The starting design is a 112-residue nanobody, modelled against an acyl dehydratase from Bacillota (possibly just one domain of that protein). Everything said here about structure and binding comes from computation, and none of it has been measured.

Target sequence: MQSIRWDEIEVGQQLEPLIQTAIEKVQLVKYAGASGDFNPIHTDDETARKVGLPGVIAHGMLSMGFLAEHAAGIVGTHGFVSRLKVRFAGMVFPGDVLTCHAKVVAKDEKERTVGLEVRIEREEGKALTVGEASLTYYQTA

Starting nanobody: EVQLVESGGGLVQAGGSLRLSCVASGITLEYDQLAWYRQPPGNERDWVATILLGVTHYADSVKGRFTVSRDNAKNTLYLQMNSLEPEDTATYYCWDRNNKIWGQGTLVTVSS

Here is the predicted structure of the unmutated complex.
Amino acid sequence: MQSIRWDEIEVGQQLEPLIQTAIEKVQLVKYAGASGDFNPIHTDDETARKVGLPGVIAHGMLSMGFLAEHAAGIVGTHGFVSRLKVRFAGMVFPGDVLTCHAKVVAKDEKERTVGLEVRIEREEGKALTVGEASLTYYQTA
Amino acid sequence: EVQLVESGGGLVQAGGSLRLSCVASGITLEYDQLAWYRQPPGNERDWVATILLGVTHYADSVKGRFTVSRDNAKNTLYLQMNSLEPEDTATYYCWDRNNKIWGQGTLVTVSS
């Protein structure tokens, strides 16, 4: 992911997306252990199927982690991600390849902040997660 | 020495086509996320297209006109540019995200 300096960012830019490799069931089990969220719809295919899902689904917070990773890479060492707010619009399944997209929608010279519209898509422009992020740039960036 | 070298730029009339190449040496591209960027005169670099394995994405301004591809045997990244417009005039750079390496660029000029 290409980090971008303050002087390089313009409102309207589509930024380089981040492609996440396929989600594996073992990653979901590891995330359940780390987060403490052992809801069986994330860990047990049979339970997920009983409630009408095709199998286990990823935790929503895993998707937020992908967007945070993407936003952090955009600002790099020039600043930090100061805000991330997301809404979950669709489910993520094992085997999905996810792409994180970001578009610059605001630039505040006084606060040295950049507003991003962010989303995760599986493919074809159908968002599974949508949100907004703020990048705060250090004065020396 | 590790380097990316772009070629295939030149002067072309609006509506025309060009194919850009980016040849890598000292590194292997096959499993890397690769991208094309472009820098229009007097502006900053903008993202154009990305490829990782078989997955491709394009900026809205080039979607349907440009195609990114890769030849692993030749360790080469390509950008096929069709239906070129004057607004596509820029220096085009390849980028290897994994190794954080830019090429030196190749100039494309689209005349009206």

Residues are numbered straight along each chain, with no antibody numbering scheme. The nanobody lies across a target loop running from Gln14 to Ile19. Its Trp47 covers Gln14 through Pro17, while Gln33, Tyr37 and Trp95 hydrogen-bond to the target's Glu16. CDR2 gathers around the target's Pro17 and Ile19, and CDR3 reaches the N-terminus. Each mutant is built on, and compared with, the best design so far, called the reference.

## Mutant 1: T50N+W95G

The binder's Thr50, in CDR2, rests on the target's Pro17. Its Trp95, in CDR3, lies against Gln2 and hydrogen-bonds to Glu16. As far as predicted binding goes, T50N+W95G is highly detrimental.

The mutant has no reliable binding pose. Asparagine may be too polar beside a proline ring, and glycine may loosen the base of CDR3, but the two effects cannot be separated.

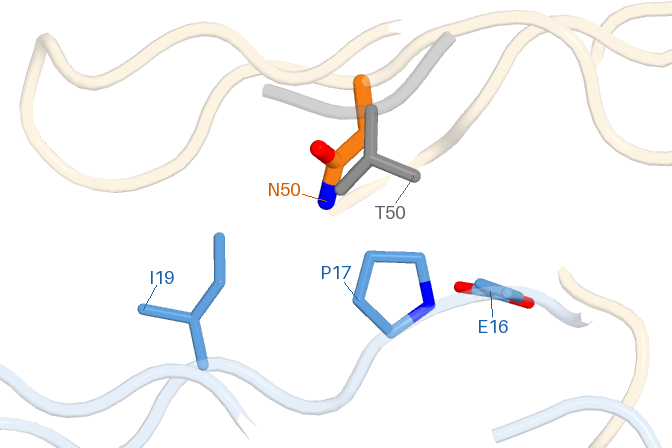
T50N overlaid on the reference pose near Glu16, Pro17 and Ile19, with the old side chain gray, the new one orange and target residues blue. Each close-up shows one of several predicted models, with close polar atoms joined by dashes; the text goes by what most predictions agree on, which may be fewer bonds.

## Mutant 2: L52I

Leu52, in CDR2, presses against the target's Ile19. With L52I in place, the binder is predicted to bind far worse.

No convincing pose emerges, although the two side chains are isomers. Isoleucine branches right next to the backbone, which may crowd the loop or fit poorly against Ile19.

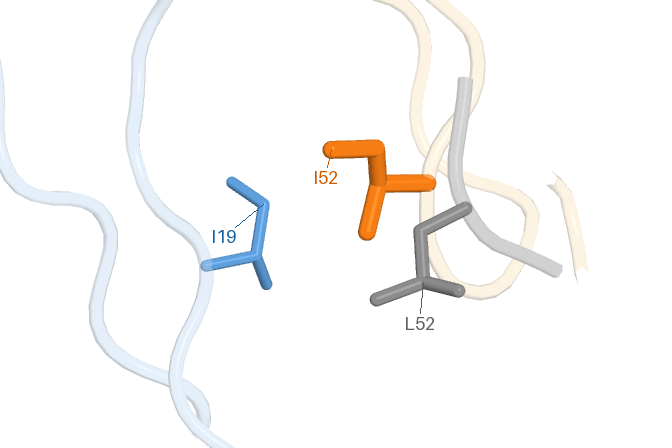
L52I beside the target's Ile19.

## Mutant 3: L52I+V55D

The binder's Leu52 and Val55 both touch the target's Ile19. The model estimates that L52I+V55D sharply diminishes binding.

The pose is again uncertain. A carboxylate is probably a poor neighbour for Ile19, but L52I does this much alone, so we learn only that V55D fails to rescue it.

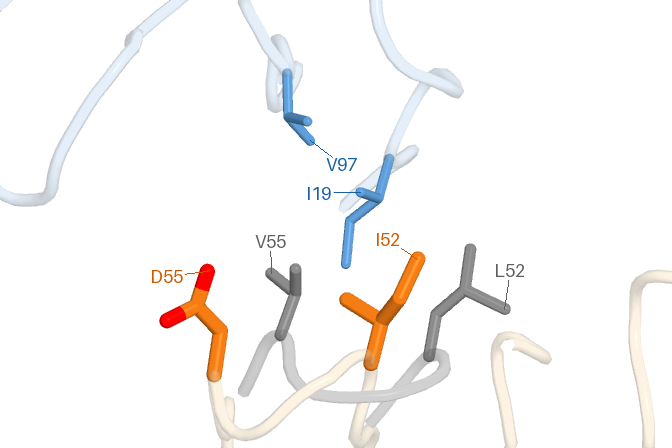
L52I+V55D with the target's Ile19 and Val97.

## Mutant 4: L52I+H57T

Leu52's contact with Ile19 is altered along with CDR2's His57, which touches the target's Pro17, Ile19, Thr99 and His101 and hydrogen-bonds to Thr99. For modelled binding, the pair is very damaging.

The nanobody finds no dependable placement. Threonine may be too short to span that patch, though L52I could account for the whole result.

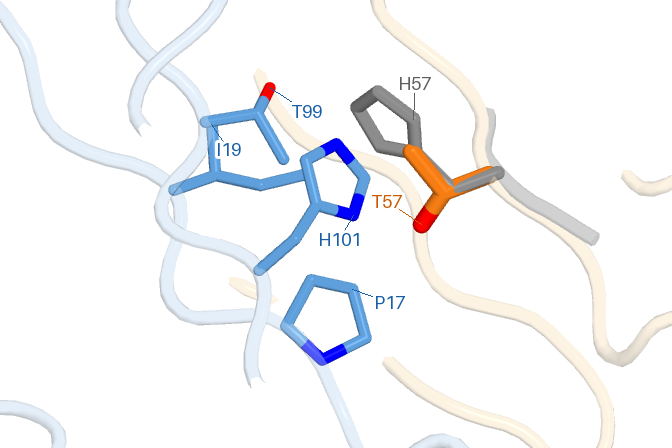
H57T near the target's Pro17, Ile19, Thr99 and His101.

## Mutant 5: A35F

Ala35, at the end of CDR1, only grazes the target's Glu16. Carrying A35F, the binder is expected to bind much less well.

Its pose cannot be pinned down. A phenyl ring probably has no room here and would disturb the hydrogen bonds around Glu16.

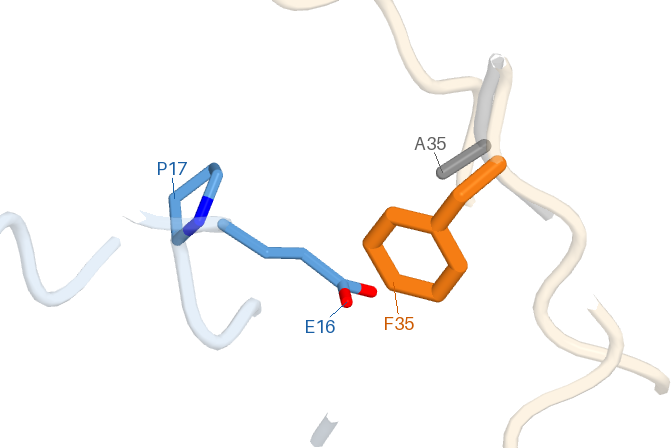
A35F overlaid on the reference pose near the target's Glu16 and Pro17.

## Mutant 6: R97G

CDR3's Arg97 leans on the target's Met1 and Leu18. By the model's estimate, R97G greatly reduces binding.

No trustworthy complex forms. Glycine gives up the packing of arginine's long stem, removes a positive charge near Glu16 and makes the loop more flexible. Any of these could matter.

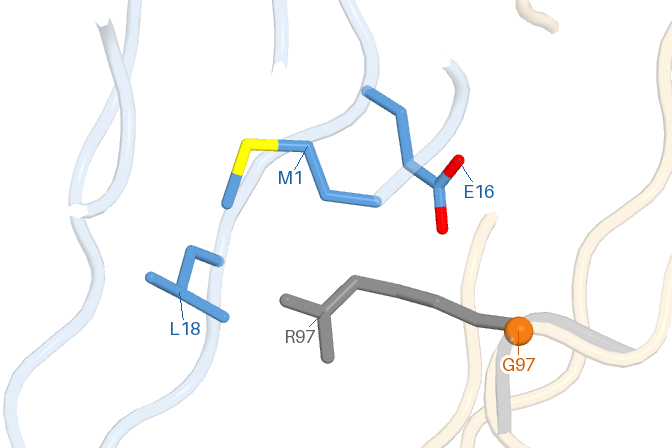
R97G overlaid on the reference pose with the target's Met1, Glu16 and Leu18.

## Mutant 7: H57Q+R97F

His57 covers the target's Pro17, Ile19, Thr99 and His101, while Arg97 meets Met1 and Leu18. In terms of predicted binding, H57Q+R97F is strongly unfavorable.

The model settles on no clear pose. Losing arginine again is a plausible cause, but glutamine might also cover its patch less well than the histidine ring.

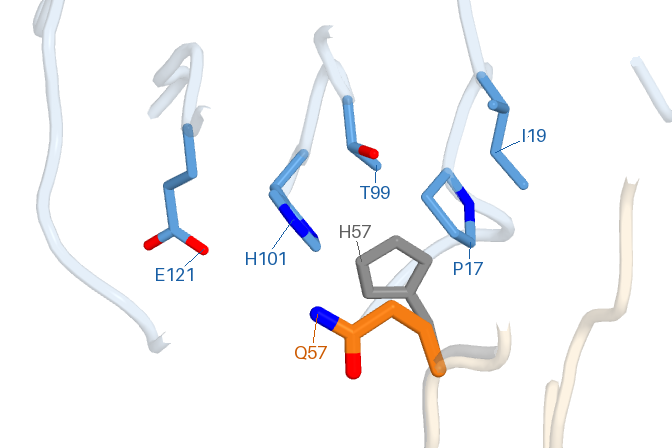
H57Q overlaid on the reference pose near the target's Pro17, Ile19, Thr99 and His101.

## Mutant 8: D32N

Asp32, in CDR1, makes no lasting contact with the target. With D32N, the binder is predicted to bind better, and this mutant becomes the reference.

Asn32 makes no lasting contact either, so contacts do not explain the gain. Removing a negative charge might ease the approach to an acidic site, or help shape the loop that carries the binder's Gln33.

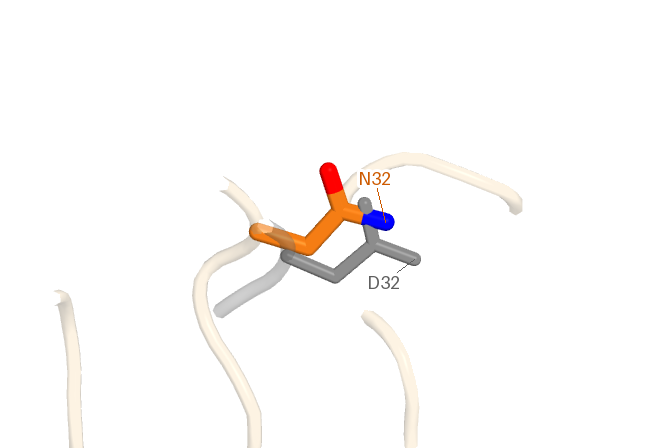
D32N, with no target residue close enough to draw.

## Mutant 9: L52Y+R97F

Leu52 sits against the target's Ile19, and Arg97 against Met1 and Leu18. The model estimates a steep drop in binding for L52Y+R97F.

There is no credible pose to inspect. Tyrosine may be too bulky in CDR2, but R97F also appeared in mutant 7, and neither edit has been tested alone.

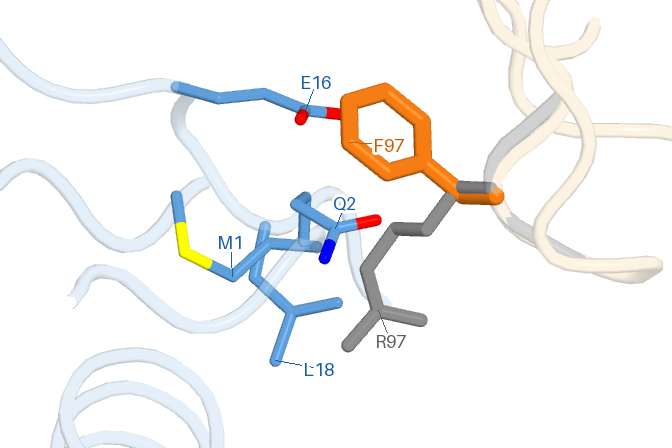
R97F overlaid on the reference pose with the target's Met1, Gln2, Glu16 and Leu18.

## Mutant 10: L52K+H57L

Both Leu52 and His57 touch the target's Ile19, and His57 also meets Pro17 and His101 and hydrogen-bonds to Thr99. As far as computed binding goes, L52K+H57L is beneficial. It joins D32N in the new reference.

Lys52 still lies along Ile19 and adds a hydrogen bond to its backbone. Leu57 gives up the Thr99 hydrogen bond but keeps histidine's packing partners and reaches Glu124 too. The binder's Thr50 loses Pro17 and now rests on Ile19.

Lysine seems suited to this spot because its flexible stem can cover a hydrophobic side chain while its tip donates a hydrogen bond. Leucine plausibly suits the nonpolar Pro17 and Ile19. The credit belongs to the pair.

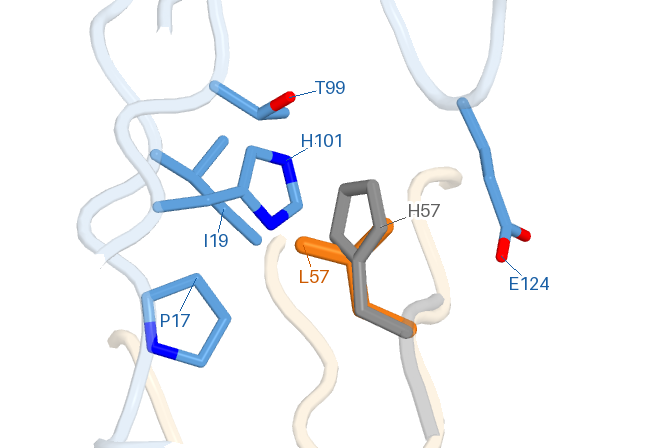
H57L with the target's Pro17, Ile19, Thr99, His101 and Glu124.

## Mutant 11: T56S+A59I

In CDR2, Thr56 brushes the target's Glu124 and Ala59 brushes Gln14. With T56S+A59I, the binder is expected to bind about the same, so the reference stays.

Ser56 has no persistent contact, Ile59 settles against Gln14, and the binder's Asp46 gains a hydrogen bond to Gln13. These contacts lie at the rim, where they may be too exposed to add much.

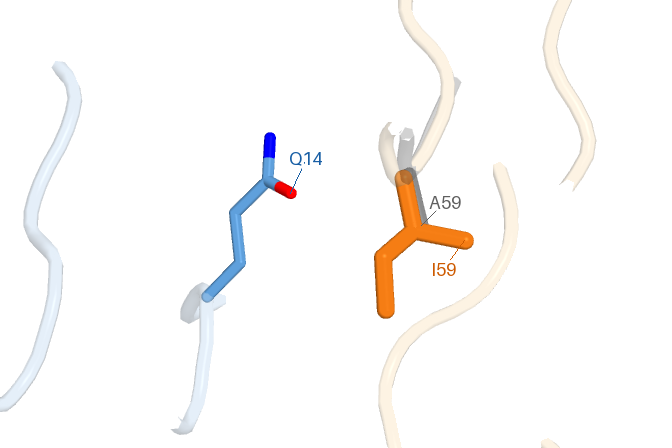
A59I beside the target's Gln14.

## Mutant 12: A35R+W95H

Ala35 just reaches the target's Glu16, while Trp95 hydrogen-bonds to it and rests on Gln2. The model suggests that A35R+W95H severely weakens binding.

No well-defined pose results. Arginine could in principle pair with Glu16, but A35F suggests that large side chains do not fit at position 35. The histidine's share is unknown.

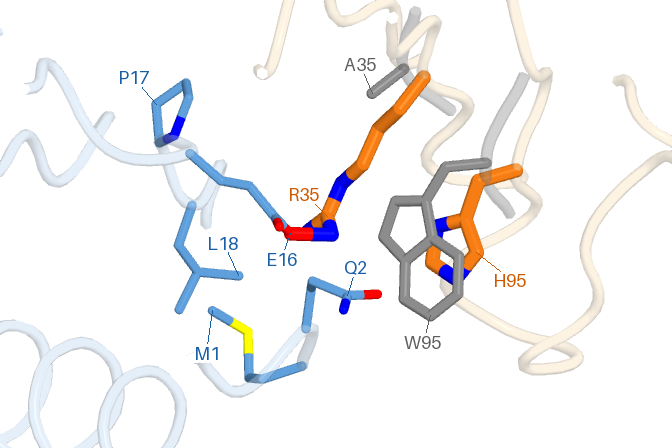
A35R+W95H with the target's Met1, Gln2, Glu16, Pro17 and Leu18.

## Mutant 13: L34N

Leu34, in CDR1, has no regular contact with the target. For predicted binding, L34N is neutral, and it is not kept.

Asn34 stays clear of the target too. This position usually points into a nanobody's core, so a polar residue could carry a folding cost that this comparison does not reveal.

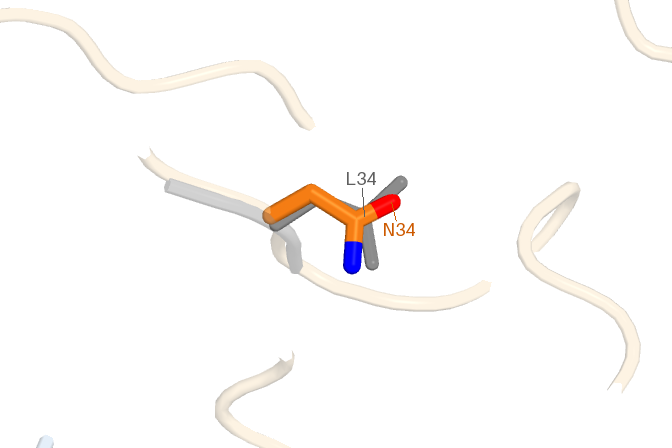
L34N, with no target residue near enough to show.

## Mutant 14: T50M

In the reference, Thr50 touches the target's Ile19. With T50M in place, the binder is predicted to bind far worse.

Met50 spreads over Glu16, Pro17 and Ile19. The binder's Arg97 gains a salt bridge to Glu16, and Trp47 trades its packing on Gln14 for a hydrogen bond to that residue's backbone. However, Gln33 loses its hydrogen bond to Glu16, and Leu57 loses His101. The longer side chain appears to wedge into the centre and displace its neighbours.

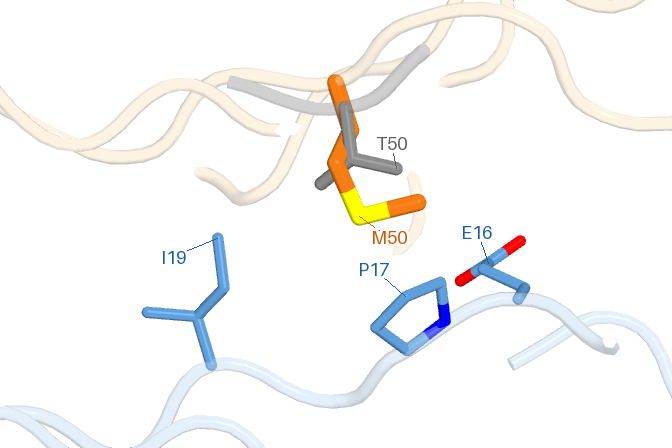
T50M with the target's Glu16, Pro17 and Ile19.

## Mutant 15: T50I+W95D

Thr50 meets the target's Ile19, and Trp95 meets Gln2 and Glu16. The model estimates that T50I+W95D diminishes binding.

Like methionine, Ile50 touches Glu16, Pro17 and Ile19, and the binder's Trp47 makes the same trade at Gln14. Gln33 gains contact with Leu18, but Leu57 slips off Ile19 and His101, and Asp95 only skims Gln2. The resemblance to T50M suggests crowding at position 50, though a new acid near Glu16 could also contribute.

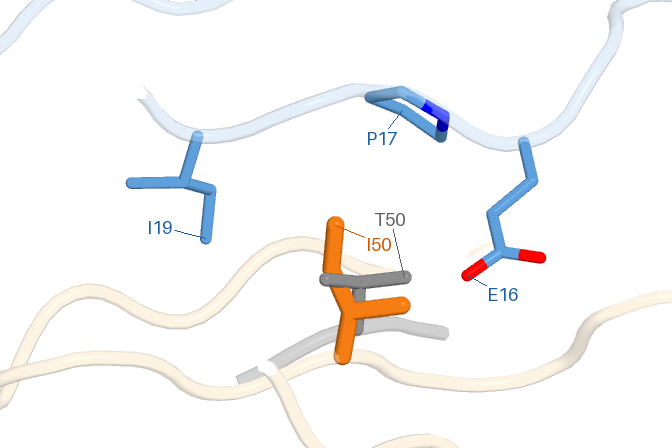
T50I with the target's Glu16, Pro17 and Ile19.

## Mutant 16: W95A

Trp95 rests on the target's Gln2 and donates a hydrogen bond to Glu16. As far as modelled binding goes, W95A is neutral, and the reference is unchanged.

Ala95 makes no sustained contact, so the tryptophan's interactions appear dispensable in this background. That shifts suspicion in mutants 1, 12 and 15 toward the partner edits, although glycine, histidine and aspartate could each bring problems that alanine does not.

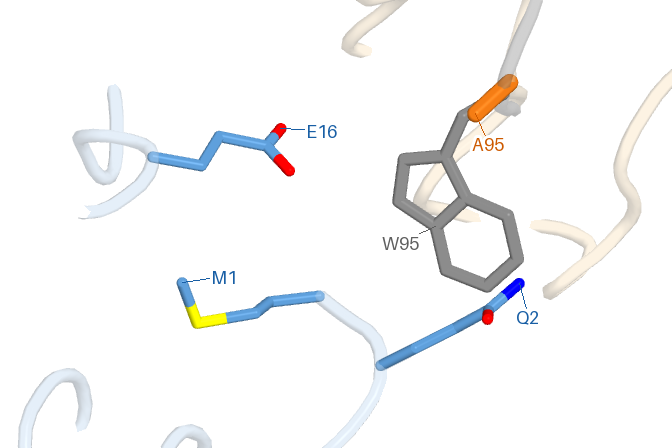
W95A with the target's Met1, Gln2 and Glu16.

## Mutant 17: T56R

Thr56 makes only glancing contact with the target's Glu124. With T56R, the binder is expected to bind much as before, so the edit is left out.

Arg56 stays just as distant and forms no salt bridge. As with serine here, the side chain probably faces mostly solvent.

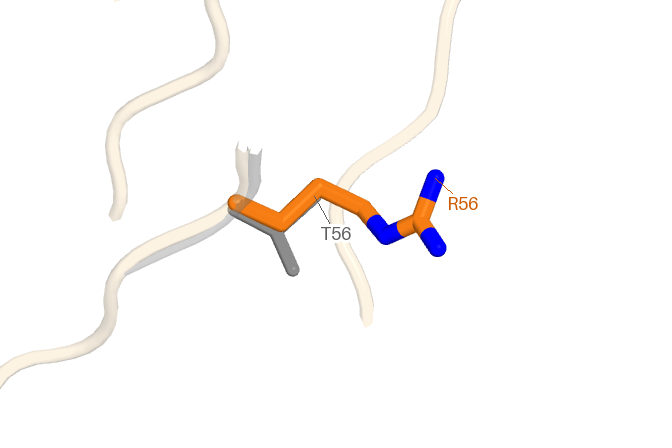
T56R, with no target residue close enough to draw.

## What the target wants

The best design overall is mutant 10, carrying D32N+L52K+H57L. It has a confidently modelled interface and is predicted to bind far better than the starting nanobody.

Final nanobody: EVQLVESGGGLVQAGGSLRLSCVASGITLEYNQLAWYRQPPGNERDWVATIKLGVTLYADSVKGRFTVSRDNAKNTLYLQMNSLEPEDTATYYCWDRNNKIWGQGTLVTVSS

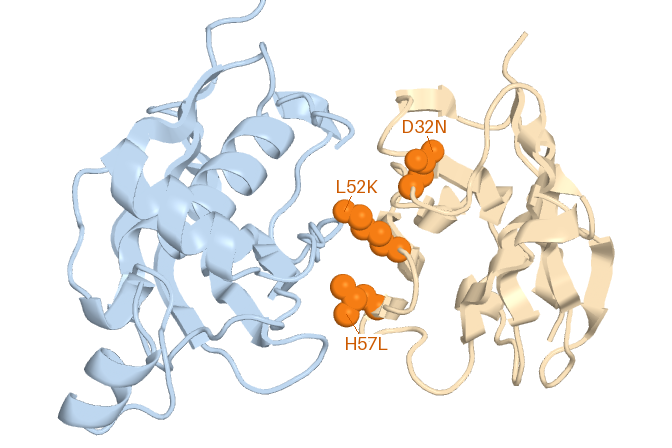
The final complex, with the target pale blue, the binder pale orange and the side chains that differ from the start as orange spheres.

The predictions favor a close fit around the target's Glu16, Pro17 and Ile19. The binder's Gln33 and Tyr37 hydrogen-bond to Glu16, Gln33 also grips the backbone of Pro17 and Ile19, and Trp47 lies along the loop. These residues were never edited, so their importance is inferred from the structure. The same holds for Lys63, which forms a salt bridge with the target's Glu124, and Glu44, which sits close to the like-charged Glu8.

In CDR2, the preferred combination is a flexible hydrogen-bond donor, lysine, at 52 and a hydrophobic leucine at 57, with Val55 also covering the target's Ile19. The models favor small residues at binder positions 35 and 50, arginine at 97, and neutral asparagine over aspartate at 32. Position 95 tolerates alanine, and the rim edits tried at 56 and 59 change little.

The predictions argue against bulk at 35 or 50, isoleucine at 52 and glycine at 97. Extra contacts at the centre of this site seem to be a poor trade when they displace the ones around them.